The starting design is a 63-residue minibinder that sits against an ACT domain-containing protein from Paenibacillus, using its second helix and third strand.

Target sequence: MRTHVLSILLERRPQALQRVTGLLSRGNVDVERWVLGMGDEKDEWQVVLAIRADNTGLNWLIQRLDRQLEVTTVTCCDWKDPEIREWVSRVTGLPCERED

Starting binder sequence: LEITKSKRRGDEEVLIINVDFSSLRRRGFSLRERFDILVDLAVEEWKEAEENGIDNFYLVFDF

Computed backbone of the complex, before any changes:
């Protein structure tokens, strides 16, 4: 099991949160932290999610999230994007020490 | 359930609301139960931030 950071853009509606949280509750993942903020547009939320999962659990979750109509984009943060790394570190308090 | 509100120093005005679920987790609240609380809080706090004109705003949940 490893710590993964996902960035999820979704519609700014309670139903979208319910779908995302429902999938997380069904997955074999440990949730460590959830950060909610404004997405790319005013009608979107961005969720930055820190989880512990093995590759099977991670792939299952990403696949299911991608299939949700309310979810615009799911990105596994590879820590290659320094803007995302900095933003996550500033907001979550998670250190950006997960290097490949 | 512990909720802390803070503003970020040295940057533009940013409101950060921290919610710590650790006590609920230790008391046996399931992930599903904590997510139900998360959804309710997210909707409520986001609505309040919009009403107050706060556009640089984050909700942080520790599980």
């Amino acid at each position: 099991m490893r710590t993964h950071v996902l960035s999820i853009l979704l519609e700014r509606r309670p139903q979208a949160l319910q779908r995302v949280t429902g999938l997380l509750s069904r997955g074999n993942v440990d949730v460590e932290r959830w950060v909610l903020g404004m997405g790319d547009e005013k009608d979107e939320w961005q969720v930055v999610l820190a989880i512990r999962a093995d590759n099977t659990g991670l792939n299952w979750l990403i696949q299911r999230l991608d299939r949700q109509l309310e979810v615009t984009t799911v990105t596994c943060c590879d820590w290659k994007d320094p803007e995302i790394r900095e933003w996550v570190s500033r907001v979550t308090g998670l250190p950006c020490e997960r290097e490949d | 359930l512990e909720i802390t509100k803070s503003k970020r120093r040295g940057d533009e005005e940013v409101l950060i609301i921290n919610v710590d679920f650790s006590s609920l987790r230790r008391r046996g609240f399931s992930l599903r139960e904590r997510f139900d609380i998360l959804v309710d809080l997210a909707v409520e706090e986001w609505k309040e931030a919009e009403e107050n004109g706060i556009d640089n705003f984050y909700l942080v949940f520790d599980f």

The binder's strand pairs with a target strand through backbone hydrogen bonds, from L59 to target L36, F61 to target W34, and the terminal F63 to target E32. Along it, Y58 rests on target G37, W87 and V91, V60 on target R33 and V35, and D62 forms a salt bridge with target R33. The binder's helix lays L31, F35, L38, V39, V43 and W46 across a largely nonpolar surface that includes target P14, L17, T21, L24, V31, W34 and W45, while binder E50 pairs with target R12.

All structures and binding outcomes here are computed, and none is measured in the laboratory. Each design is made from, and compared with, the reference: the best design so far, initially the starting one.

## Design 1

The predicted affinity conferred by L38F/W46L/Y58R trails far behind that of the reference. In the binder's helix, F38 keeps target W34 and adds T21, whereas L46 keeps target W45 and gains L36 but gives up R12, G37 and M38. On the strand, R58 trades the tyrosine's contacts with target G37 and W87 for V35 and hydrogen bonds to the backbone of R90 and V91. Binder F61 also stops packing against target W34. The loss cannot be assigned to one edit from this design.

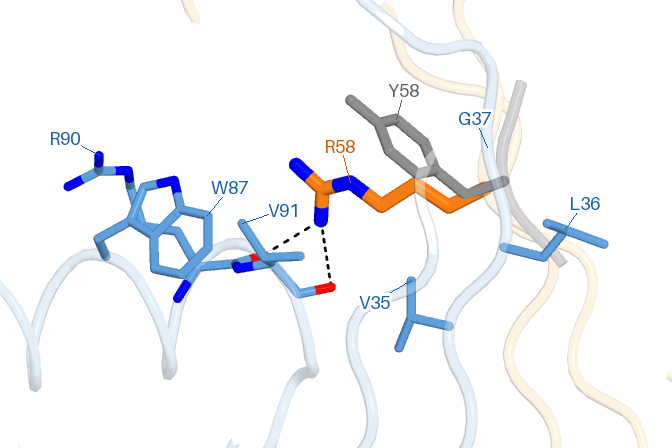
Binder edit Y58R near target V35, G37, W87, R90 and V91, with the old side chain gray, the new one orange and target residues blue. These views use one predicted model apiece and draw its polar contacts as dashes; the description keeps to bonds found in a majority of the models.

## Design 2

The L59V variant is predicted to engage the target about as strongly as the reference does. The shorter side chain no longer reaches target L36, but the backbone hydrogen bond to that residue survives. This strand position therefore seems to contribute mainly through its backbone. Leucine is retained.

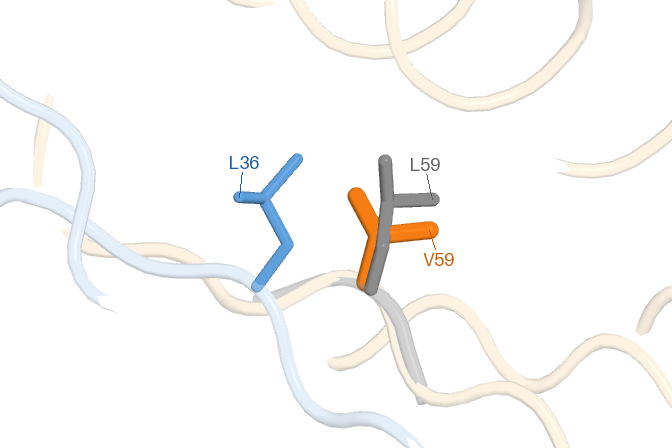
Binder edit L59V beside target L36.

## Design 3

Against the target, V39Q/Y58F/F61M makes for a much worse binder in the prediction. Helix residue Q39 stays on target L17 and adds hydrogen bonds to the backbone of P14 and Q18. F58 keeps the tyrosine's packing but loses its hydrogen bond to target W87, and M61 preserves both kinds of contact with target W34. Binder V60 loses target R33. With so much preserved, the contacts explain the size of the drop poorly.

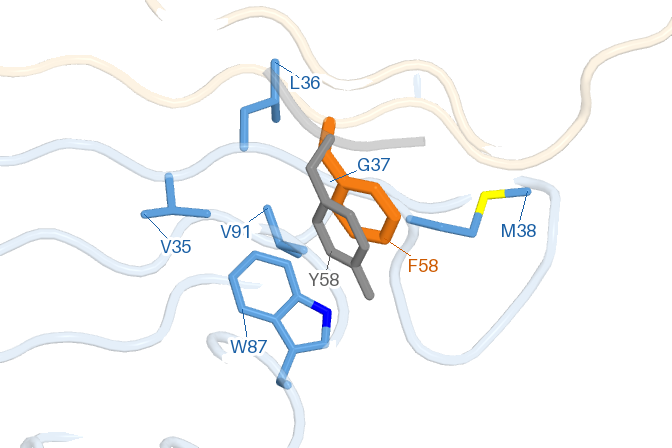
Binder edit Y58F among target V35, L36, G37, W87 and V91.

## Design 4

Variant A42T gives a predicted gain in affinity. The alanine, in the binder's helix, only grazes target L17 and L36, whereas threonine packs against both and reaches W45. Binder W46 also gains target L36, though binder L59 loses it. A slightly larger, branched side chain probably fills space left open between these nonpolar residues. A42T is carried forward into the new reference.

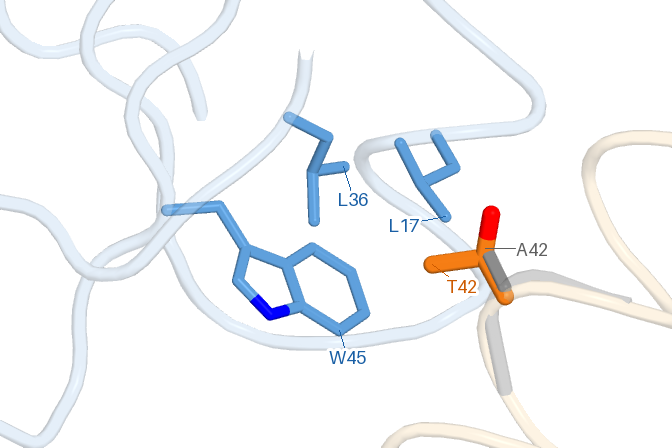
Binder edit A42T with target L17, L36 and W45.

## Design 5

Swapping in I16V/L38N/V43E is expected to leave a far weaker binder, and no reliable bound arrangement emerges. In the reference, binder I16, on the second strand, is marginal to target V91, while helix residues L38 and V43 lie on target W34 and P14. Putting an amide and a charge against those nonpolar rings may be costly, although the edits are not separated.

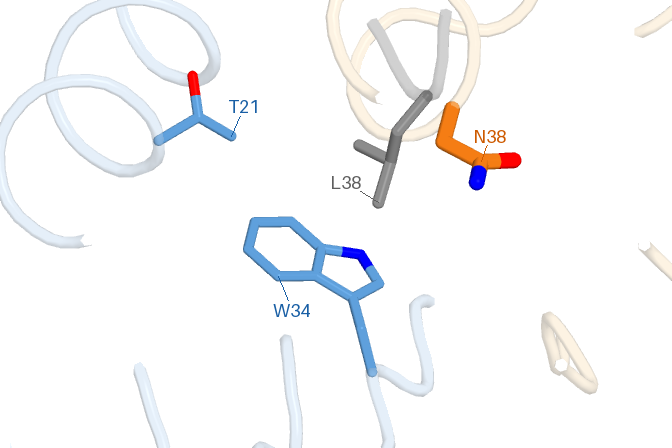
Binder edit L38N, laid onto the reference pose, near target T21 and W34.

## Design 6

With the reference as the baseline, R32Q leaves predicted affinity essentially unchanged. The arginine, in the binder's helix, scarcely meets target S25, while glutamine packs against it and forms a hydrogen bond. An exposed hydrogen bond competes with water, which may explain why it adds little. The edit is not kept.

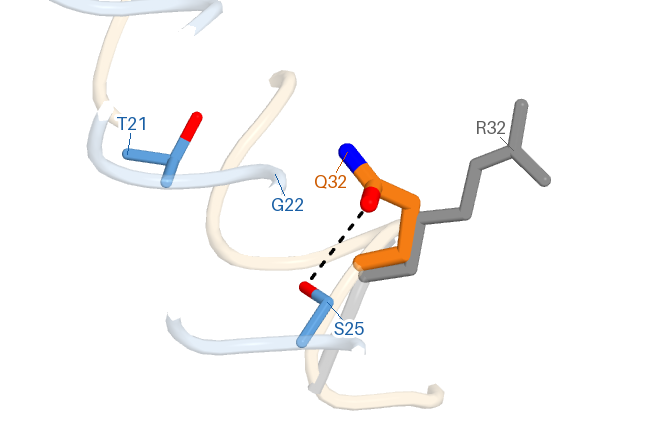
Binder edit R32Q near target T21, G22 and S25.

## Design 7

The modelled affinity conferred by L38M/V39I/F57L exceeds that of the reference. In the binder's helix, M38 covers target W34 as leucine did, and I39 covers target L17 and Q18 as valine did. Strand residue L57 remains in glancing contact with target L36 and G37, and now M38. Binder F35 loses target V31 and W34, and binder R8 stops packing on target R90. The new side chains may fit the same nonpolar surface more closely, but the contacts do not show why, or which edit matters. All three join A42T in the new reference.

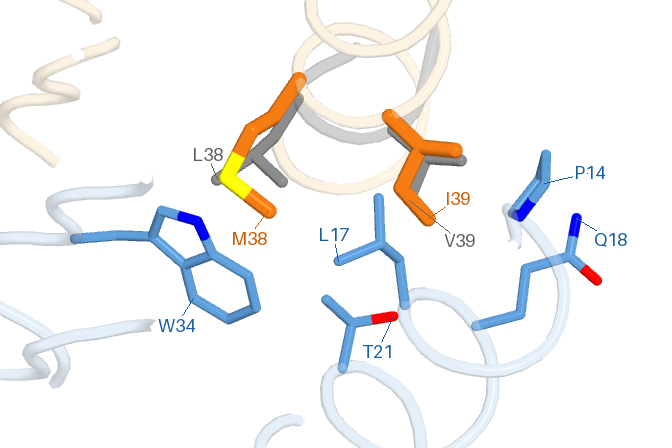
Binder edits V39I and L38M with target P14, L17, Q18, T21 and W34.

## Design 8

The W46D variant is predicted to bind about as well as the reference. The tryptophan spreads from the binder's helix over target R12, L36, G37, M38 and W45. Aspartate keeps packing only on W45, but forms a salt bridge with R12. Either the charge pair offsets the lost packing, or the large ring contributes less than its footprint suggests. Tryptophan stays.

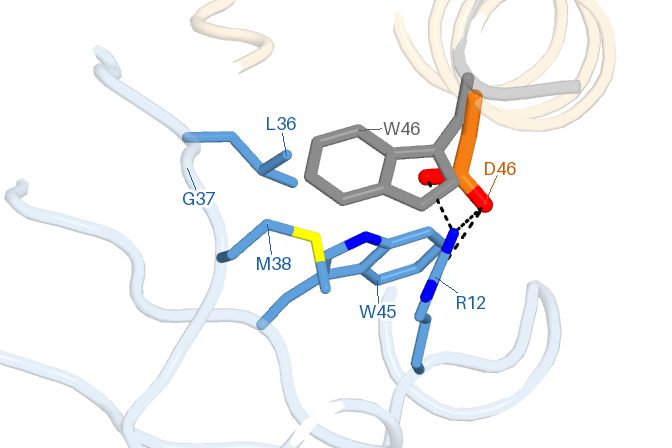
Binder edit W46D with target R12, L36, G37, M38 and W45.

## Design 9

Y58L/L59V/V60T makes for a far worse predicted binder, whose position on the target is uncertain. The edits alter consecutive residues of the pairing strand, where Y58 lies on target G37 and V91, L59 bonds to the backbone of target L36, and V60 lies on target R33 and V35. Since L59V was tolerated in the starting design, the other two are likelier causes.

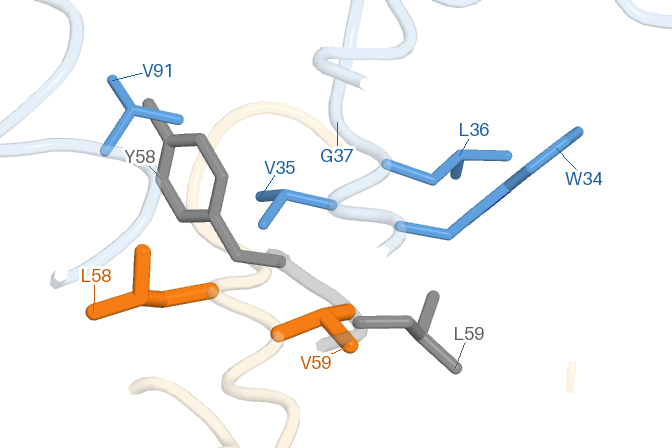
Binder edits Y58L and L59V, laid onto the reference pose, near target W34, V35, L36, G37 and V91.

## Design 10

Variant V60T gives a large predicted loss of affinity, with no dependable binding mode. Threonine has nearly the shape of valine but replaces a methyl with a hydroxyl, here where the binder's strand packs on target R33 and V35. The site appears to need a nonpolar group, perhaps because a hydroxyl would shed water without finding a partner. This edit alone could account for the outcome of design 9.

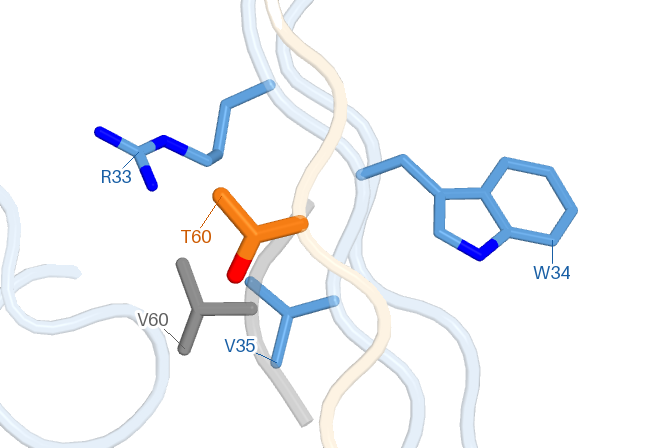
Binder edit V60T beside target R33, W34 and V35.

## Design 11

Swapping in D62H leaves a much weaker binder by prediction, and the complex is no longer modelled with confidence. The aspartate, near the end of the binder's strand, forms a salt bridge with target R33. Histidine is bulkier and mostly neutral, so it cannot reproduce that pairing. The negative charge probably helps hold the strand in place.

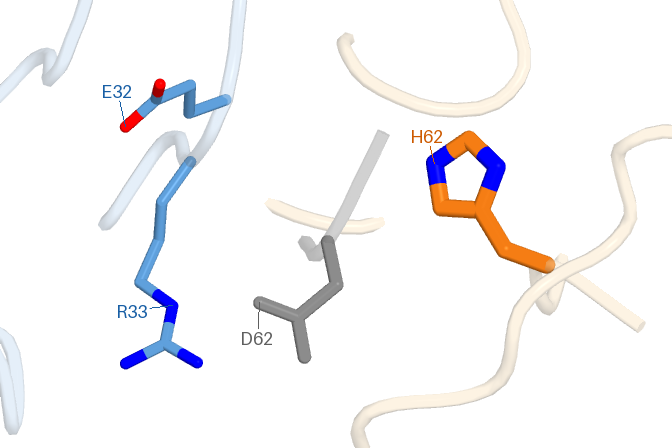
Binder edit D62H, laid onto the reference pose, near target E32 and R33.

## Design 12

Relative to the reference, I39P/Y58R/F61I sharply lowers predicted affinity. P39 keeps target Q18 but loses L17, and proline also tends to disrupt a helix. R58 exchanges packing on target G37 and V91 for a hydrogen bond to the V91 backbone, while I61 keeps its contacts with target W34. Binder L31 and T42 lose target V31 and W45, respectively. Both helix and strand are affected, and either could be responsible.

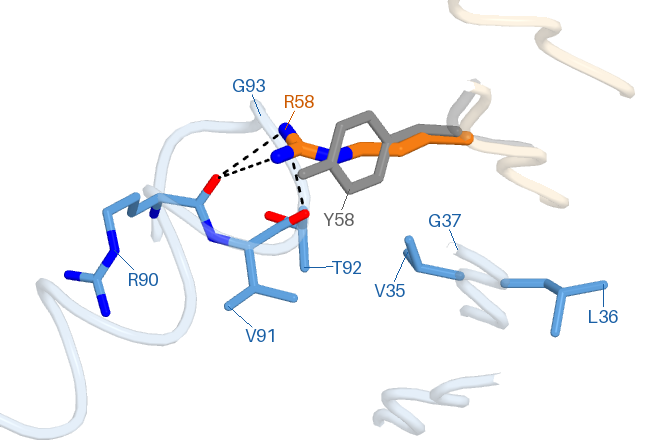
Binder edit Y58R near target V35, L36, G37, R90 and V91.

## Design 13

The affinity computed for F35Y/L57F/Y58W falls far below that of the reference. Binder F35 packs on target T21 and L24, but tyrosine there makes no consistent contact. F57 stays peripheral, and W58 keeps target G37 and V91 while adding V35. The binder shifts on the target, and its L31 leaves target V31. The added hydroxyl at 35 or the larger ring at 58 may force this movement.

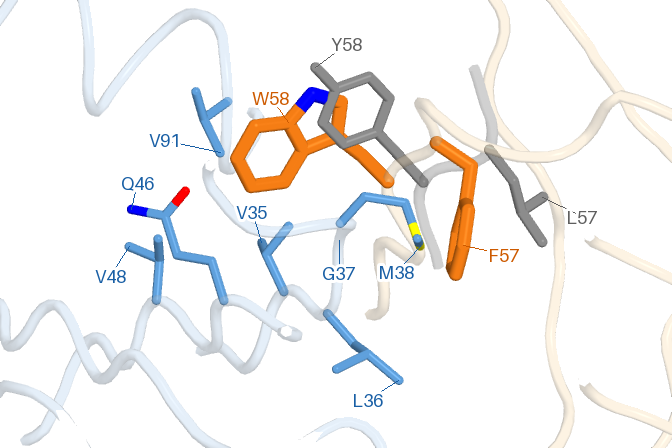
Binder edits Y58W and L57F near target V35, L36, G37, M38 and V91.

## Design 14

The Y58R variant is predicted to engage the target far less strongly than the reference does, and it finds no convincing placement. Tyrosine lays a flat ring against target G37 and V91. A flexible, charged arginine probably suits this nonpolar patch poorly, particularly with target R90 nearby. The same edit may underlie the losses in designs 1 and 12, despite the backbone hydrogen bonds it forms there.

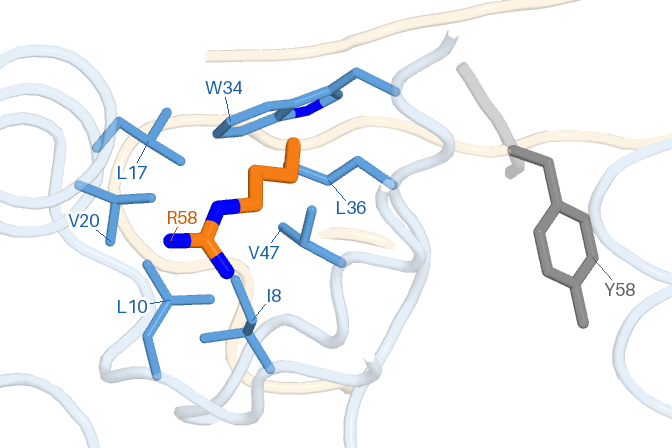
Binder edit Y58R, laid onto the reference pose, with target residues including L17, W34, L36 and V47.

## Design 15

E13P makes for an essentially unchanged binder in the prediction. Neither glutamate nor proline in this binder loop makes lasting contact with the target, which probably explains the tolerance. Elsewhere, binder Y58 regains packing on target W87, without evident benefit. The reference stands.

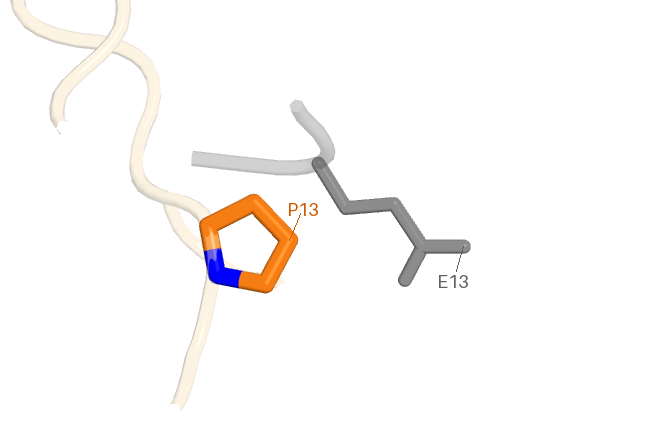
Binder edit E13P, with the old binder laid onto the new pose and no target residue close enough to draw.

## Design 16

Variant M38Q/V43F/L57F brings a steep predicted loss of affinity and has no well-defined bound position. In the reference, binder M38 covers target W34, V43 meets target P14, and L57 lies at the edge of the interface. A polar group against the tryptophan, or crowding at the proline, could be the cause. As in design 5, positions 38 and 43 change together, so their effects remain entangled.

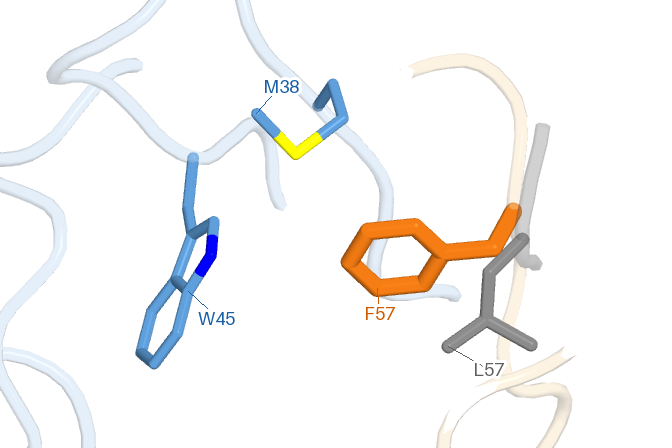
Binder edit L57F near target M38 and W45.

## Design 17

Swapping in F63S is expected to weaken binding greatly, and the binder cannot be placed reliably. The terminal phenylalanine packs on target V31 and makes a backbone hydrogen bond to target E32. Serine could in principle keep that bond, so the loss suggests that the ring's packing anchors the end of the strand.

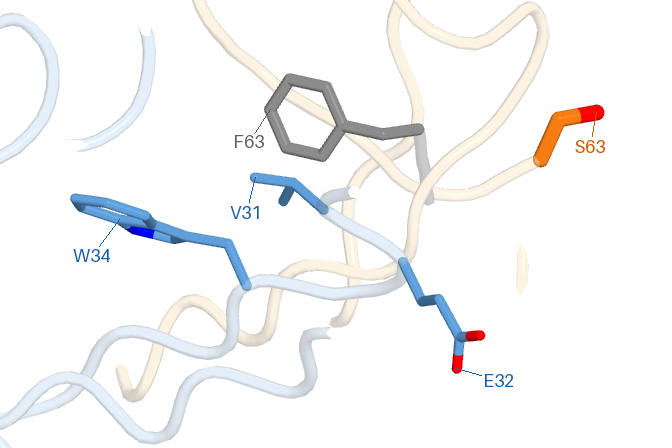
Binder edit F63S, laid onto the reference pose, near target V31, E32 and W34.

## What the target favors

The best design overall is design 7, which carries L38M/V39I/A42T/F57L. It has a confidently modelled interface and is predicted to bind better than the starting design.

Final binder sequence: LEITKSKRRGDEEVLIINVDFSSLRRRGFSLRERFDIMIDLTVEEWKEAEENGIDNLYLVFDF

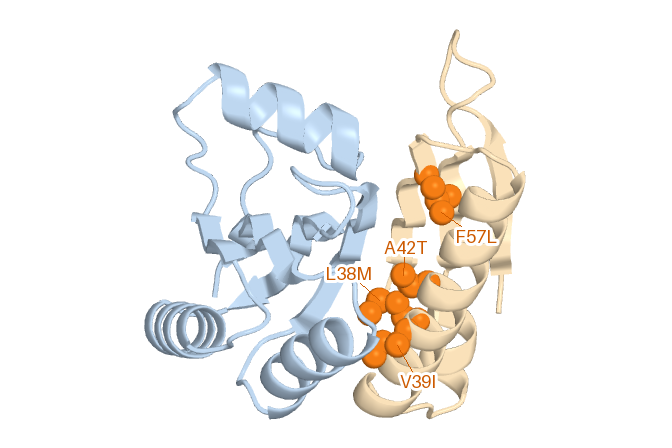
The final complex, with the target pale blue, the binder pale orange and side chains that differ from the start as orange spheres.

The predictions favor a binder strand paired with target E32, W34 and L36 and supported by specific side chains: tyrosine at 58 over target G37 and V91, nonpolar valine at 60 against target R33 and V35, aspartate at 62 opposite target R33, and phenylalanine at 63 on target V31. Y58R, V60T, D62H and F63S are each enough to cause a large predicted loss and are best avoided.

On the binder's helix, the predictions favor threonine over alanine at 42, between target L17, L36 and W45. Methionine at 38 on target W34 and isoleucine at 39 on target L17 and Q18 are favored as a set with leucine at 57. Keeping binder F35, V43 and F61, and avoiding polar residues at 38 or proline at 39, is prudent, although the evidence comes only from combined edits. Binder positions 13, 32, 46 and 59 each tolerate the single edit tested. Overall, the models favor close nonpolar packing and a preserved charge pair with target R33 over added side-chain hydrogen bonds.